Side-chain changes in a nanobody against a bacterial deaminase-reductase domain protein

A surface crowded with charged side chains poses a problem for any binder, because each charge it covers gives up water and needs compensation. The site considered here, on a bacterial bifunctional deaminase-reductase C-terminal domain-containing protein, mixes arginines and glutamates with nonpolar residues across helices and loops. All structures and binding outcomes described here are computed rather than measured.

The target sequence is: MTTFIIAALSGDGFIAKNPSHSSLSWRSQGDRQFFISRTREARVVVMGLNTAKTSRRPMPERLNIIYAKGKEELPQWQEFEGWEVTQKDPISLIQEIAERGYGEVAICGGQTIYTMFMEAGVVDKLYLTIEPILFGQGMTLFNKELDIKLELVGTKKLGEQTLLLEYNVLK

The starting binder, a 117-residue nanobody, is: EVQLVESGGGLVQPGGSLTLSCAASGFTFSDYVLAWYRQAPGKKRELVAYIDDEGDTGYMKSVKGRFTISRDNAKNSVYLQMNSLRAEDTAVYYCAADEDYSTEVYWGQGTLVTVSS

The predicted pose of the binder on its target:
């Protein structure tokens, strides 16, 4: 079982200007293509309710797991299959996903969900896209203090102006 | 300057089949998620099926297994094959295009599908 965070950051390290600032308004096409491809390989995506609300539909060909009290919190998704809600802690959720026969899971945000999974010690890898934009202030990738070391696995340009960083999380 | 033009609507008997087509212009078609929505009289417009720029599809529960969305990027066209039609499938069907999962949506004017004996 491999659990990874996938996130887009401004050049100065923010995931958004504020809680209502949709990442879809500033993420590059190269990042979008990488996100779809990498999450399709994982076959399972996990996200918070506010992240899910920015989309009209579940991601096709992937199991979408949403942190929510119930499906009624996403009325626009009610008529579609391929999604479910959870309130499980990260360790229990990852164990369930593994027991269902999945080999990977993508943690797709937002800030609270990224923090919750990193704090639980279940995150193995980071895929961080750095976009050519500065916010100056904003929401950080995590909302708590961390002292976690990383090992750089690789770097890649996504299109002309965007950089992908792949890290292993060191335990 | 963006245009989406639906065709293929009409009257069909229950259990019948119909193919809707949508021809698009005024944007880079291959970069867009294409979708079909429908609106029955007195109901809210609802998403029926979608196909992303990688070709992955999603369907509402009531049409899954009966409807097939497809796209032809060379012809800037998206299609909805509707099989095993039921009375509840009667609606105006709209072609839609958006650049990603949540931004601006372009709409066609709609084509009427009536499933009736």
């Amino acid at each position: 079982m491999t659990t990874f965070i996938i996130a887009a950051l401004s050049g100065d390290g923010f995931i958004a200007k504020n809680p209502s600032h949709s990442s879809l308004s500033w993420r590059s096409q190269g990042d979008r293509q990488f996100f779809i491809s990498r999450t399709r390989e994982a076959r399972v995506v996990v996200m918070g309710l506010n992240t899910a609300k920015t989309s009209r539909r579940p991601m096709p060909e992937r199991l979408n797991i949403i942190y929510a009290k119930g499906k009624e919190e996403l009325p626009q998704w009610q008529e579609f299959e391929g999604w479910e809600v959870t309130q499980k802690d990260p360790i229990s959720l990852i164990q369930e996903i593994a027991e269902r026969g999945y080999g990977e899971v993508a943690i797709c945000g937002g800030q609270t969900i990224y923090t919750m999974f990193m704090e639980a010690g279940v995150v193995d890898k980071l895929y961080l896209t750095i976009e050519p934009i500065l916010f100056g202030q904003g929401m950080t990738l995590f909302n708590k203090e961390l002292d976690i070391k990383l090992e750089l696995v690789g770097t890649k340009k996504l299109g002309e102006q965007t950089l992908l960083l792949e890290y292993n999380v060191l335990k | 300057e963006v245009q989406l033009v639906e065709s293929g609507g009409g009257l069909v008997q229950p259990g019948g089949s119909l193919t809707l087509s949508c021809a698009a212009s005024g944007f880079t078609f291959s970069d867009y998620v294409l979708a079909w929505y429908r609106q029955a009289p007195g109901k809210k417009r609802e998403l029926v099926a979608y196909i992303d720029d990688e070709g992955d599809t999603g369907y509402m529960k009531s049409v899954k297994g009966r409807f097939t969305i497809s796209r032809d990027n060379a012809k800037n066209s998206v299609y909805l094959q509707m099989n095993s039609l039921r009375a509840e499938d009667t609606a105006v069907y709209y072609c839609a295009a958006d650049e990603d999962y949540s931004t601006e949506v372009y709409w066609g004017q709609g084509t009427l599908v009536t499933v009736s004996s």

Numbering is sequential along each chain and follows no antibody scheme. Each mutant is compared with the baseline, the best design up to that point.

The first mutant has valine in place of Tyr101, a CDR3 residue that rests on the target's Leu24 and Ser55. This variant is predicted to leave the binder less able to bind. Its placement on the target is uncertain, but valine may be too short to replace the ring.

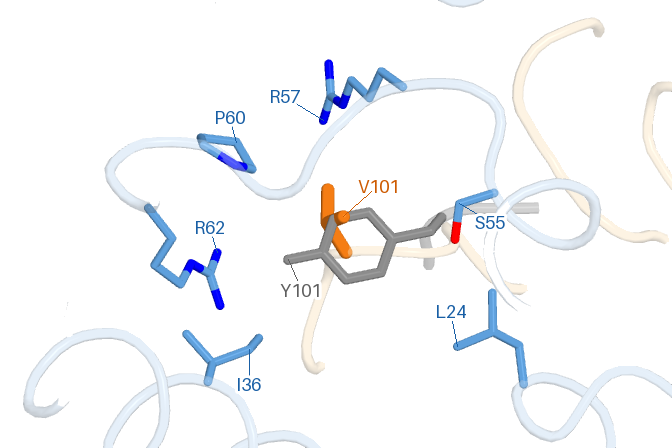
Valine in place of Tyr101 near target Leu24 and Ser55, with the old side chain gray, the new one orange and target residues blue. In every panel, a dashed line is a polar contact in that particular model; only those that persist from model to model count as bonds in the text.

The next mutant has phenylalanine in place of Tyr50 and arginine in place of Gly58, both in CDR2. The tyrosine lies against target Arg57, Pro60 and Phe80 and hydrogen-bonds to the Pro58 backbone, while the glycine grazes Pro60 and Phe80. The binder bearing both is expected to stick less well than the baseline. No reliable structure emerges, and either the missing hydroxyl or the added bulk could be responsible.

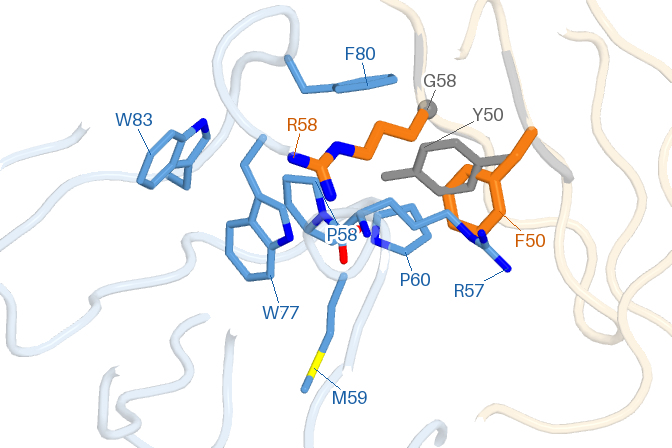
Phenylalanine in place of Tyr50 and arginine in place of Gly58, overlaid on the baseline pose near target Arg57, Pro58, Pro60 and Phe80.

Leucine in place of Glu54 changes a CDR2 residue that lies against target Arg40 and forms a salt bridge with it. For predicted binding, the mutation is highly beneficial, and it is carried forward. The leucine settles on target Ile36, suggesting that covering this nonpolar part of the helix is worth more than the ion pair.

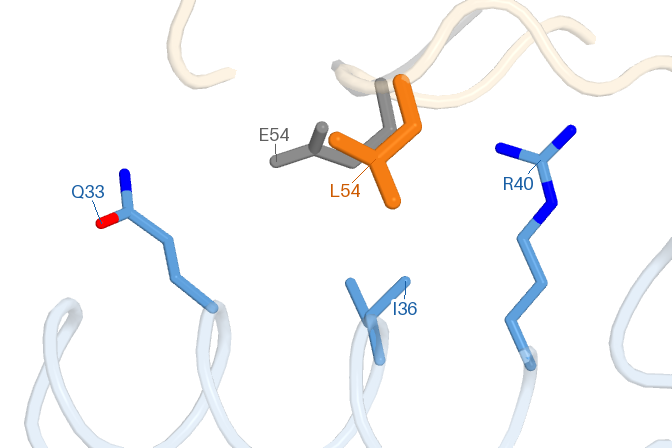
Leucine in place of Glu54, beside target Gln33, Ile36 and Arg40.

Glutamate in place of Leu54 is then combined with proline in place of Glu99 and aspartate in place of Thr103. The leucine contacts target Ile36, while the two CDR3 residues only brush target Gln29 and Arg56, respectively. With these mutations, the modelled grip is worse. Glu54 regains its salt bridge and still meets target Ile36, Pro99 finds no lasting partner, and Asp103 stays peripheral. Losing the leucine is the likeliest cause, given the preceding result.

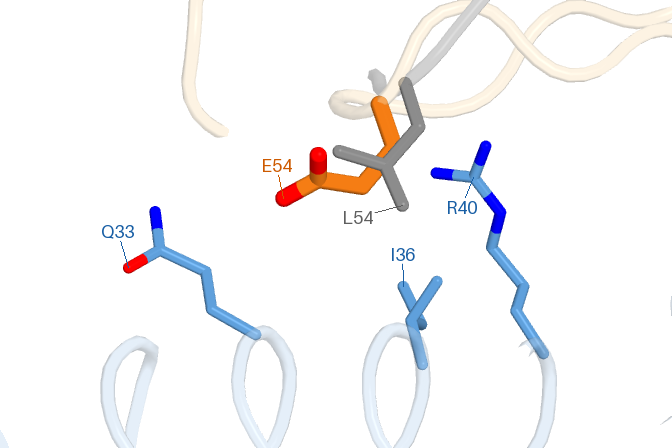
Glutamate in place of Leu54, beside target Gln33, Ile36 and Arg40.

Leucine in place of Asp100 alters a CDR3 residue that forms a salt bridge with target Arg57. The substitution greatly reduces predicted affinity. The complex cannot be modelled with confidence, although an acid plausibly suits this arginine-bearing loop better than a hydrocarbon does.

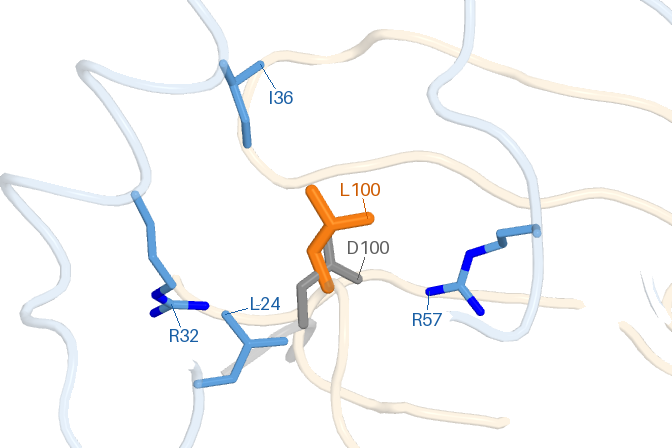
Leucine in place of Asp100, with target Leu24, Arg32, Ile36 and Arg57.

Serine in place of Asp56 alters a CDR2 residue that pairs with target Arg40 and lies against Pro60 and Glu61. The prediction flags a possible large gain in affinity, and the serine joins the baseline. It hydrogen-bonds to Arg40 and keeps the other contacts, while binder Asp52, Asp53 and Leu54 gain packing against target Ile36, Arg32 and Ser37, respectively. Removing a negative charge beside target Glu61 probably lets the loop sit closer.

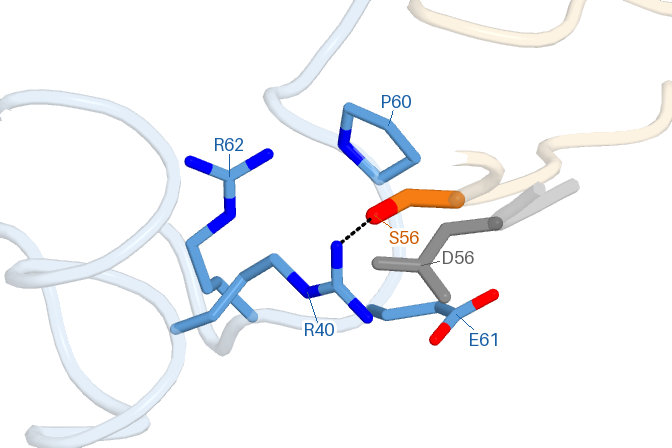
Serine in place of Asp56, among target Arg40, Pro60, Glu61 and Arg62.

Another mutant has threonine in place of Asp52, aspartate in place of Ser56 and valine in place of Glu99. Asp52 touches target Ile36 and pairs with Arg62, Ser56 bonds to target Arg40, and Glu99 skims target Leu24, Arg56 and Arg57. This variant is predicted to be far less able to bind. Asp56 pairs with target Arg40 and Arg62, and Val99 reaches target Leu24, but Thr52 hardly engages, and packing on target Gln29, Arg32 and Ser37 is lost. The restored aspartate probably contributes, though it is not isolated here.

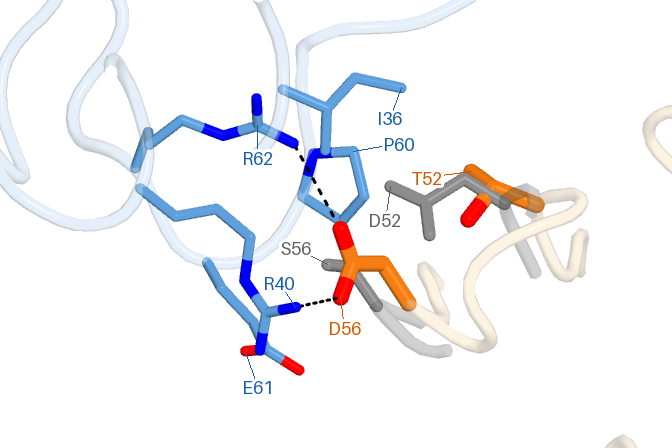
Aspartate in place of Ser56 and threonine in place of Asp52, near target Ile36, Arg40, Glu61 and Arg62.

Leucine in place of Tyr50 exchanges the ring that spans target Arg57, Pro60 and Phe80 and bonds to the Pro58 backbone. The resulting binder is expected to stick far worse than the baseline. Leucine keeps only the Arg57 contact, and binder Asp53 and Tyr101 also lose packing, so the tyrosine may help to seat both CDR2 and CDR3.

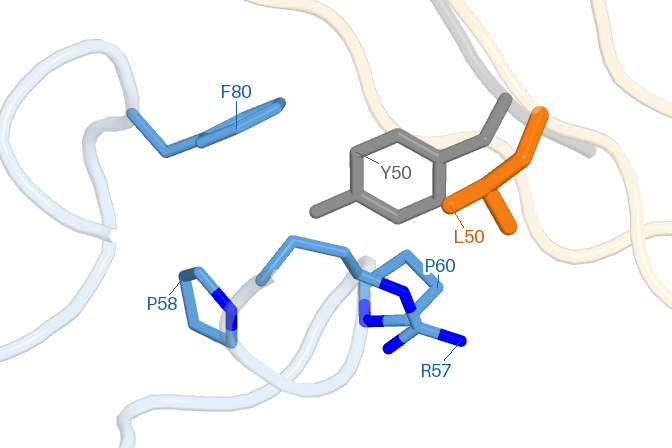
Leucine in place of Tyr50, with target Arg57, Pro58, Pro60 and Phe80.

Isoleucine in place of Leu54 comes with arginine in place of Gly55. The leucine touches target Ile36 and Ser37 and bonds through its backbone to Arg40, while the glycine scarcely meets target Glu61. For computed binding, the pair is highly detrimental. Ile54 retains only target Ile36, and Arg55 forms no salt bridge. Branching near the backbone or loss of the flexible glycine may distort the turn.

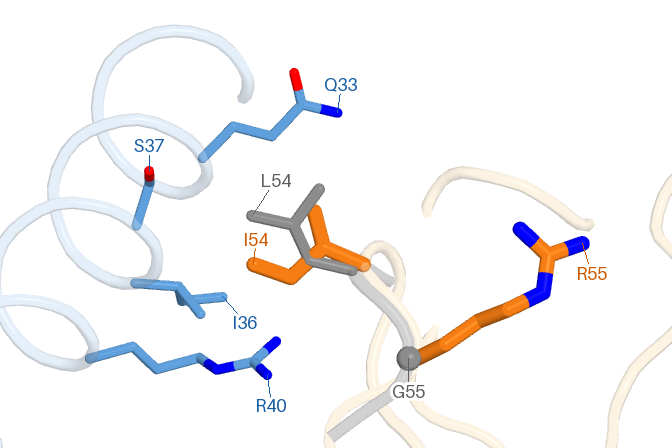
Isoleucine in place of Leu54 and arginine in place of Gly55, near target Ile36, Ser37 and Arg40.

Leucine in place of Ser56 enlarges the residue that hydrogen-bonds to target Arg40 and touches Pro60 and Glu61. With it, the predicted grip is about the same, and serine stays. Leucine lies against the same target residues, perhaps offsetting the lost hydrogen bonds to Arg40 and a lost salt bridge between binder Asp100 and target Arg32.

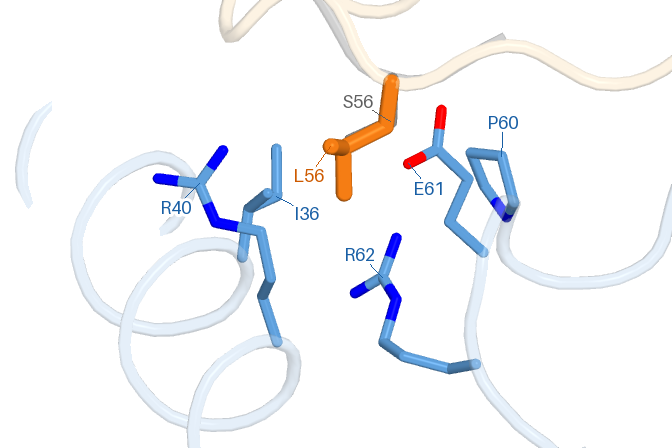
Leucine in place of Ser56, near target Arg40, Pro60 and Glu61.

Valine in place of Leu54 shortens the side chain lying on target Ile36 and Ser37. The substitution reduces computed affinity. Valine keeps Ile36 but loses Ser37 and the backbone bond to target Arg40, suggesting that reach and shape matter as well as nonpolar character.

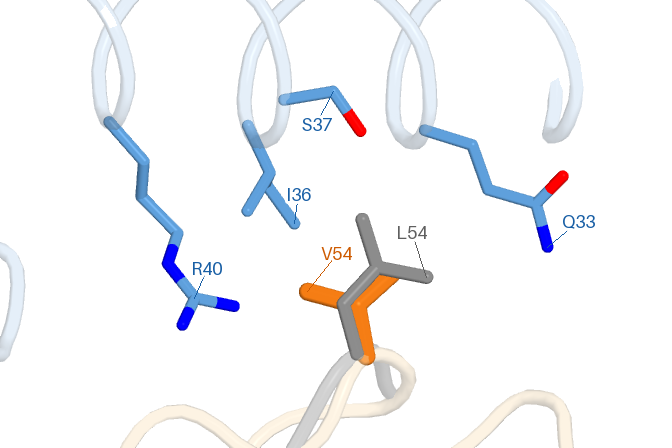
Valine in place of Leu54, beside target Gln33, Ile36, Ser37 and Arg40.

Glutamate in place of Asp52 is paired with proline in place of Glu99. Asp52 contacts target Ile36 and Arg62, whereas Glu99 makes only glancing contacts. The prediction flags a possible affinity gain, and both mutations are carried forward. Glu52 keeps the salt bridge to target Arg62 and adds Pro60, and the Pro99 backbone bonds to target Arg56, although some packing elsewhere is lost. Longer reach, a stiffer CDR3 or both may help.

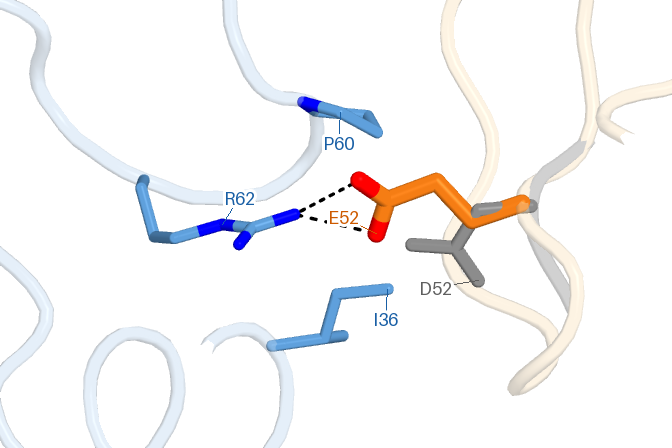
Glutamate in place of Asp52, with target Ile36, Pro60 and Arg62.

The next mutant has glutamate in place of Asp53, phenylalanine in place of Tyr101 and isoleucine in place of Val105. Asp53 bonds to target Gln29 and Arg32, Tyr101 rests on target Leu24 and Ser25, and Val105, in CDR3, grazes target Arg56. This binder is predicted to stick better and becomes the baseline. Glu53 keeps the salt bridge to target Arg32 and packs against it and Ile36, Phe101 retains target Leu24, and Ile105 lies on target Arg56. Binder Glu52 also pairs with Arg32. The longer side chains may fill gaps, but no single mutation can be credited.

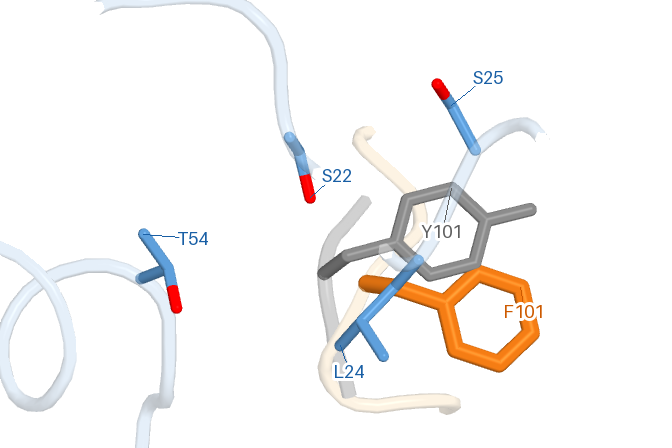
Phenylalanine in place of Tyr101, near target Ser22, Leu24, Ser25 and Thr54.

Methionine in place of Ser56 again changes the residue facing target Arg40, Pro60 and Glu61. For predicted binding it is neutral, and serine is retained. Methionine covers the same residues without the hydrogen bond, so this position seems to accept uncharged side chains of quite different sizes.

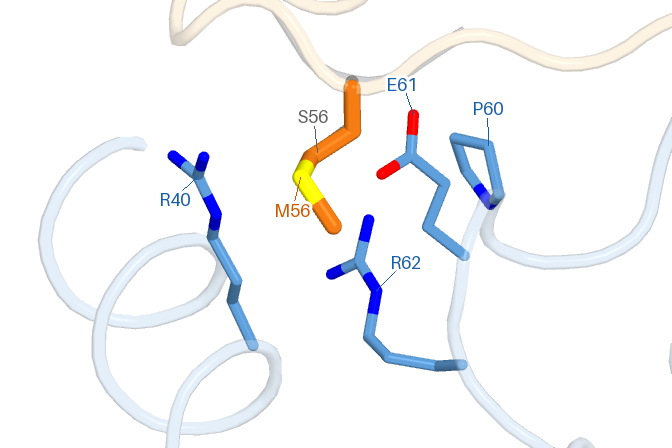
Methionine in place of Ser56, among target Arg40, Pro60, Glu61 and Arg62.

Glutamate in place of Leu54 now accompanies valine in place of Thr57 and glutamate in place of Asp98. Leu54 touches target Gln33 and Ile36, Thr57 in CDR2 hydrogen-bonds to target Glu61, and Asp98 in CDR3 pairs with target Arg56 and Arg57. With these mutations, the binder is modelled to grip less well. Glu54 pairs with target Arg40, but Val57 loses the side-chain hydrogen bond, and Glu98 keeps its salt bridges without the backbone bond to target Arg57. Any of the three could contribute.

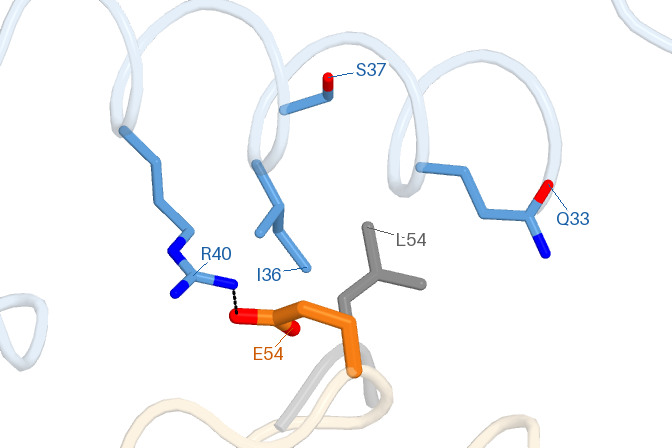
Glutamate in place of Leu54, beside target Gln33, Ile36, Ser37 and Arg40.

Aspartate in place of Leu54 and glutamate in place of Ser56 alter residues that together cover target Gln33, Ile36, Arg40, Pro60 and Glu61. The substitutions sharply reduce expected affinity. Asp54 pairs with target Arg40, but CDR2 loses its packing on target Ile36, and Glu56 sits close to target Glu61. Lost nonpolar contact and like-charge repulsion are both plausible causes.

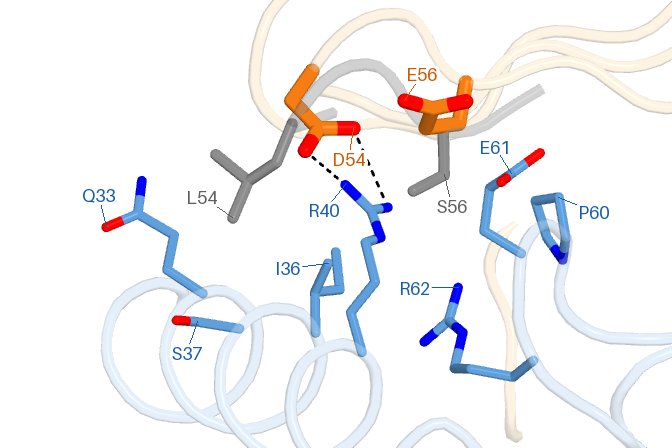
Glutamate in place of Ser56 and aspartate in place of Leu54, near target Ile36, Arg40, Pro60 and Glu61.

Asparagine in place of Asp98 neutralizes the residue that bridges target Arg56 and Arg57. The prediction flags a possible affinity loss. Asparagine only brushes these arginines, and the backbones of binder Pro99 and Ser102 lose their bonds to Arg56. Because size hardly changes, the charge probably anchors this stretch of CDR3.

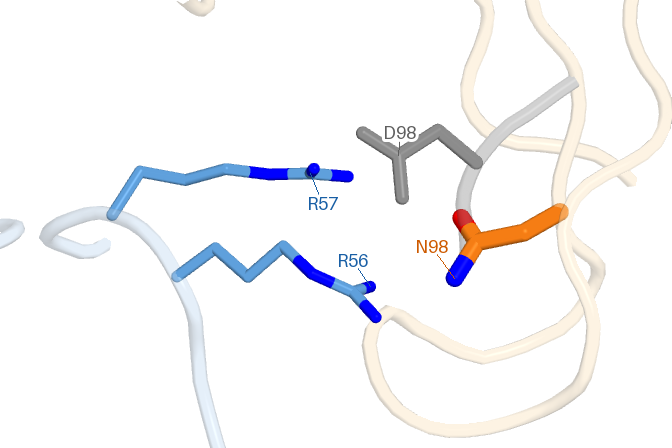
Asparagine in place of Asp98, with target Arg56 and Arg57.

Tryptophan in place of Ile105 enlarges a side chain resting on target Arg56. This variant is predicted to leave the binder less able to bind. The ring still meets Arg56, but binder Asp98, Pro99 and Asp100 lose polar contacts with target Arg56 or Arg57, suggesting that its bulk displaces the loop.

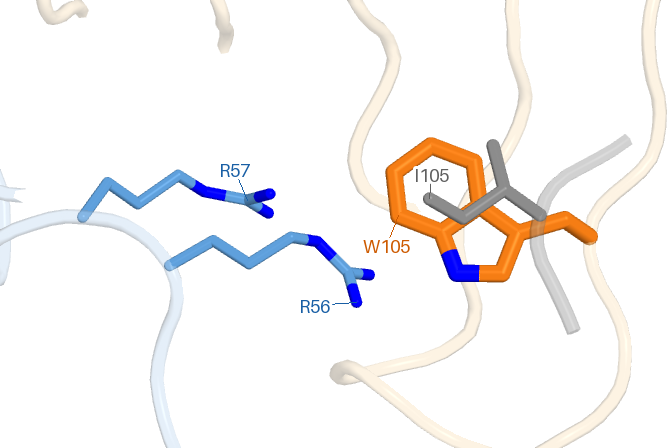
Tryptophan in place of Ile105, with target Arg56 and Arg57.

The best design overall carries Glu52, Glu53, Leu54, Ser56, Pro99, Phe101 and Ile105. It is predicted to bind far better than the starting nanobody, with a confidently modelled interface.

Its sequence is: EVQLVESGGGLVQPGGSLTLSCAASGFTFSDYVLAWYRQAPGKKRELVAYIEELGSTGYMKSVKGRFTISRDNAKNSVYLQMNSLRAEDTAVYYCAADPDFSTEIYWGQGTLVTVSS

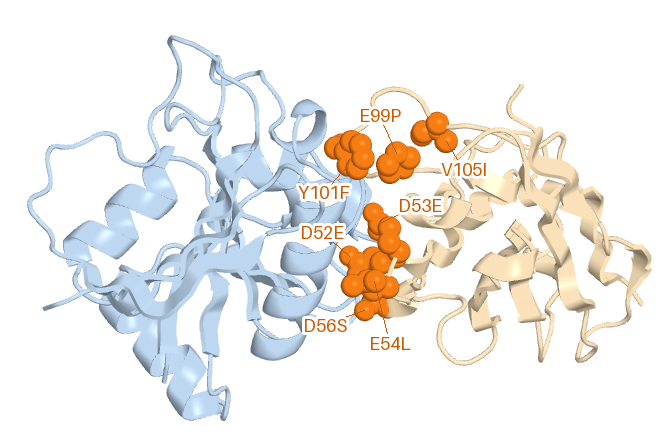
The whole final complex, with the target pale blue, the binder pale orange and side chains that differ from the start as orange spheres.

The predictions favor a binder that meets the target's arginines with well-placed acids while covering the nonpolar surface between them. In CDR2, they favor tyrosine at 50 against target Arg57, Pro60 and Phe80, leucine at 54 against target Ile36, and an uncharged residue at 56, where serine, leucine and methionine fare alike. In CDR3, they favor aspartates at 98 and 100, facing the target's Arg56 and Arg57 loop, and an aromatic ring at 101 on target Leu24. Binder Glu52, Glu53, Pro99 and Ile105 are supported only in combination with other mutations. The predictions argue against acids at binder positions 54 and 56, even when they pair with target Arg40, and against valine at 54 or 101, leucine at 50, loss of charge at 98 or 100, and a side chain as bulky as tryptophan at 105.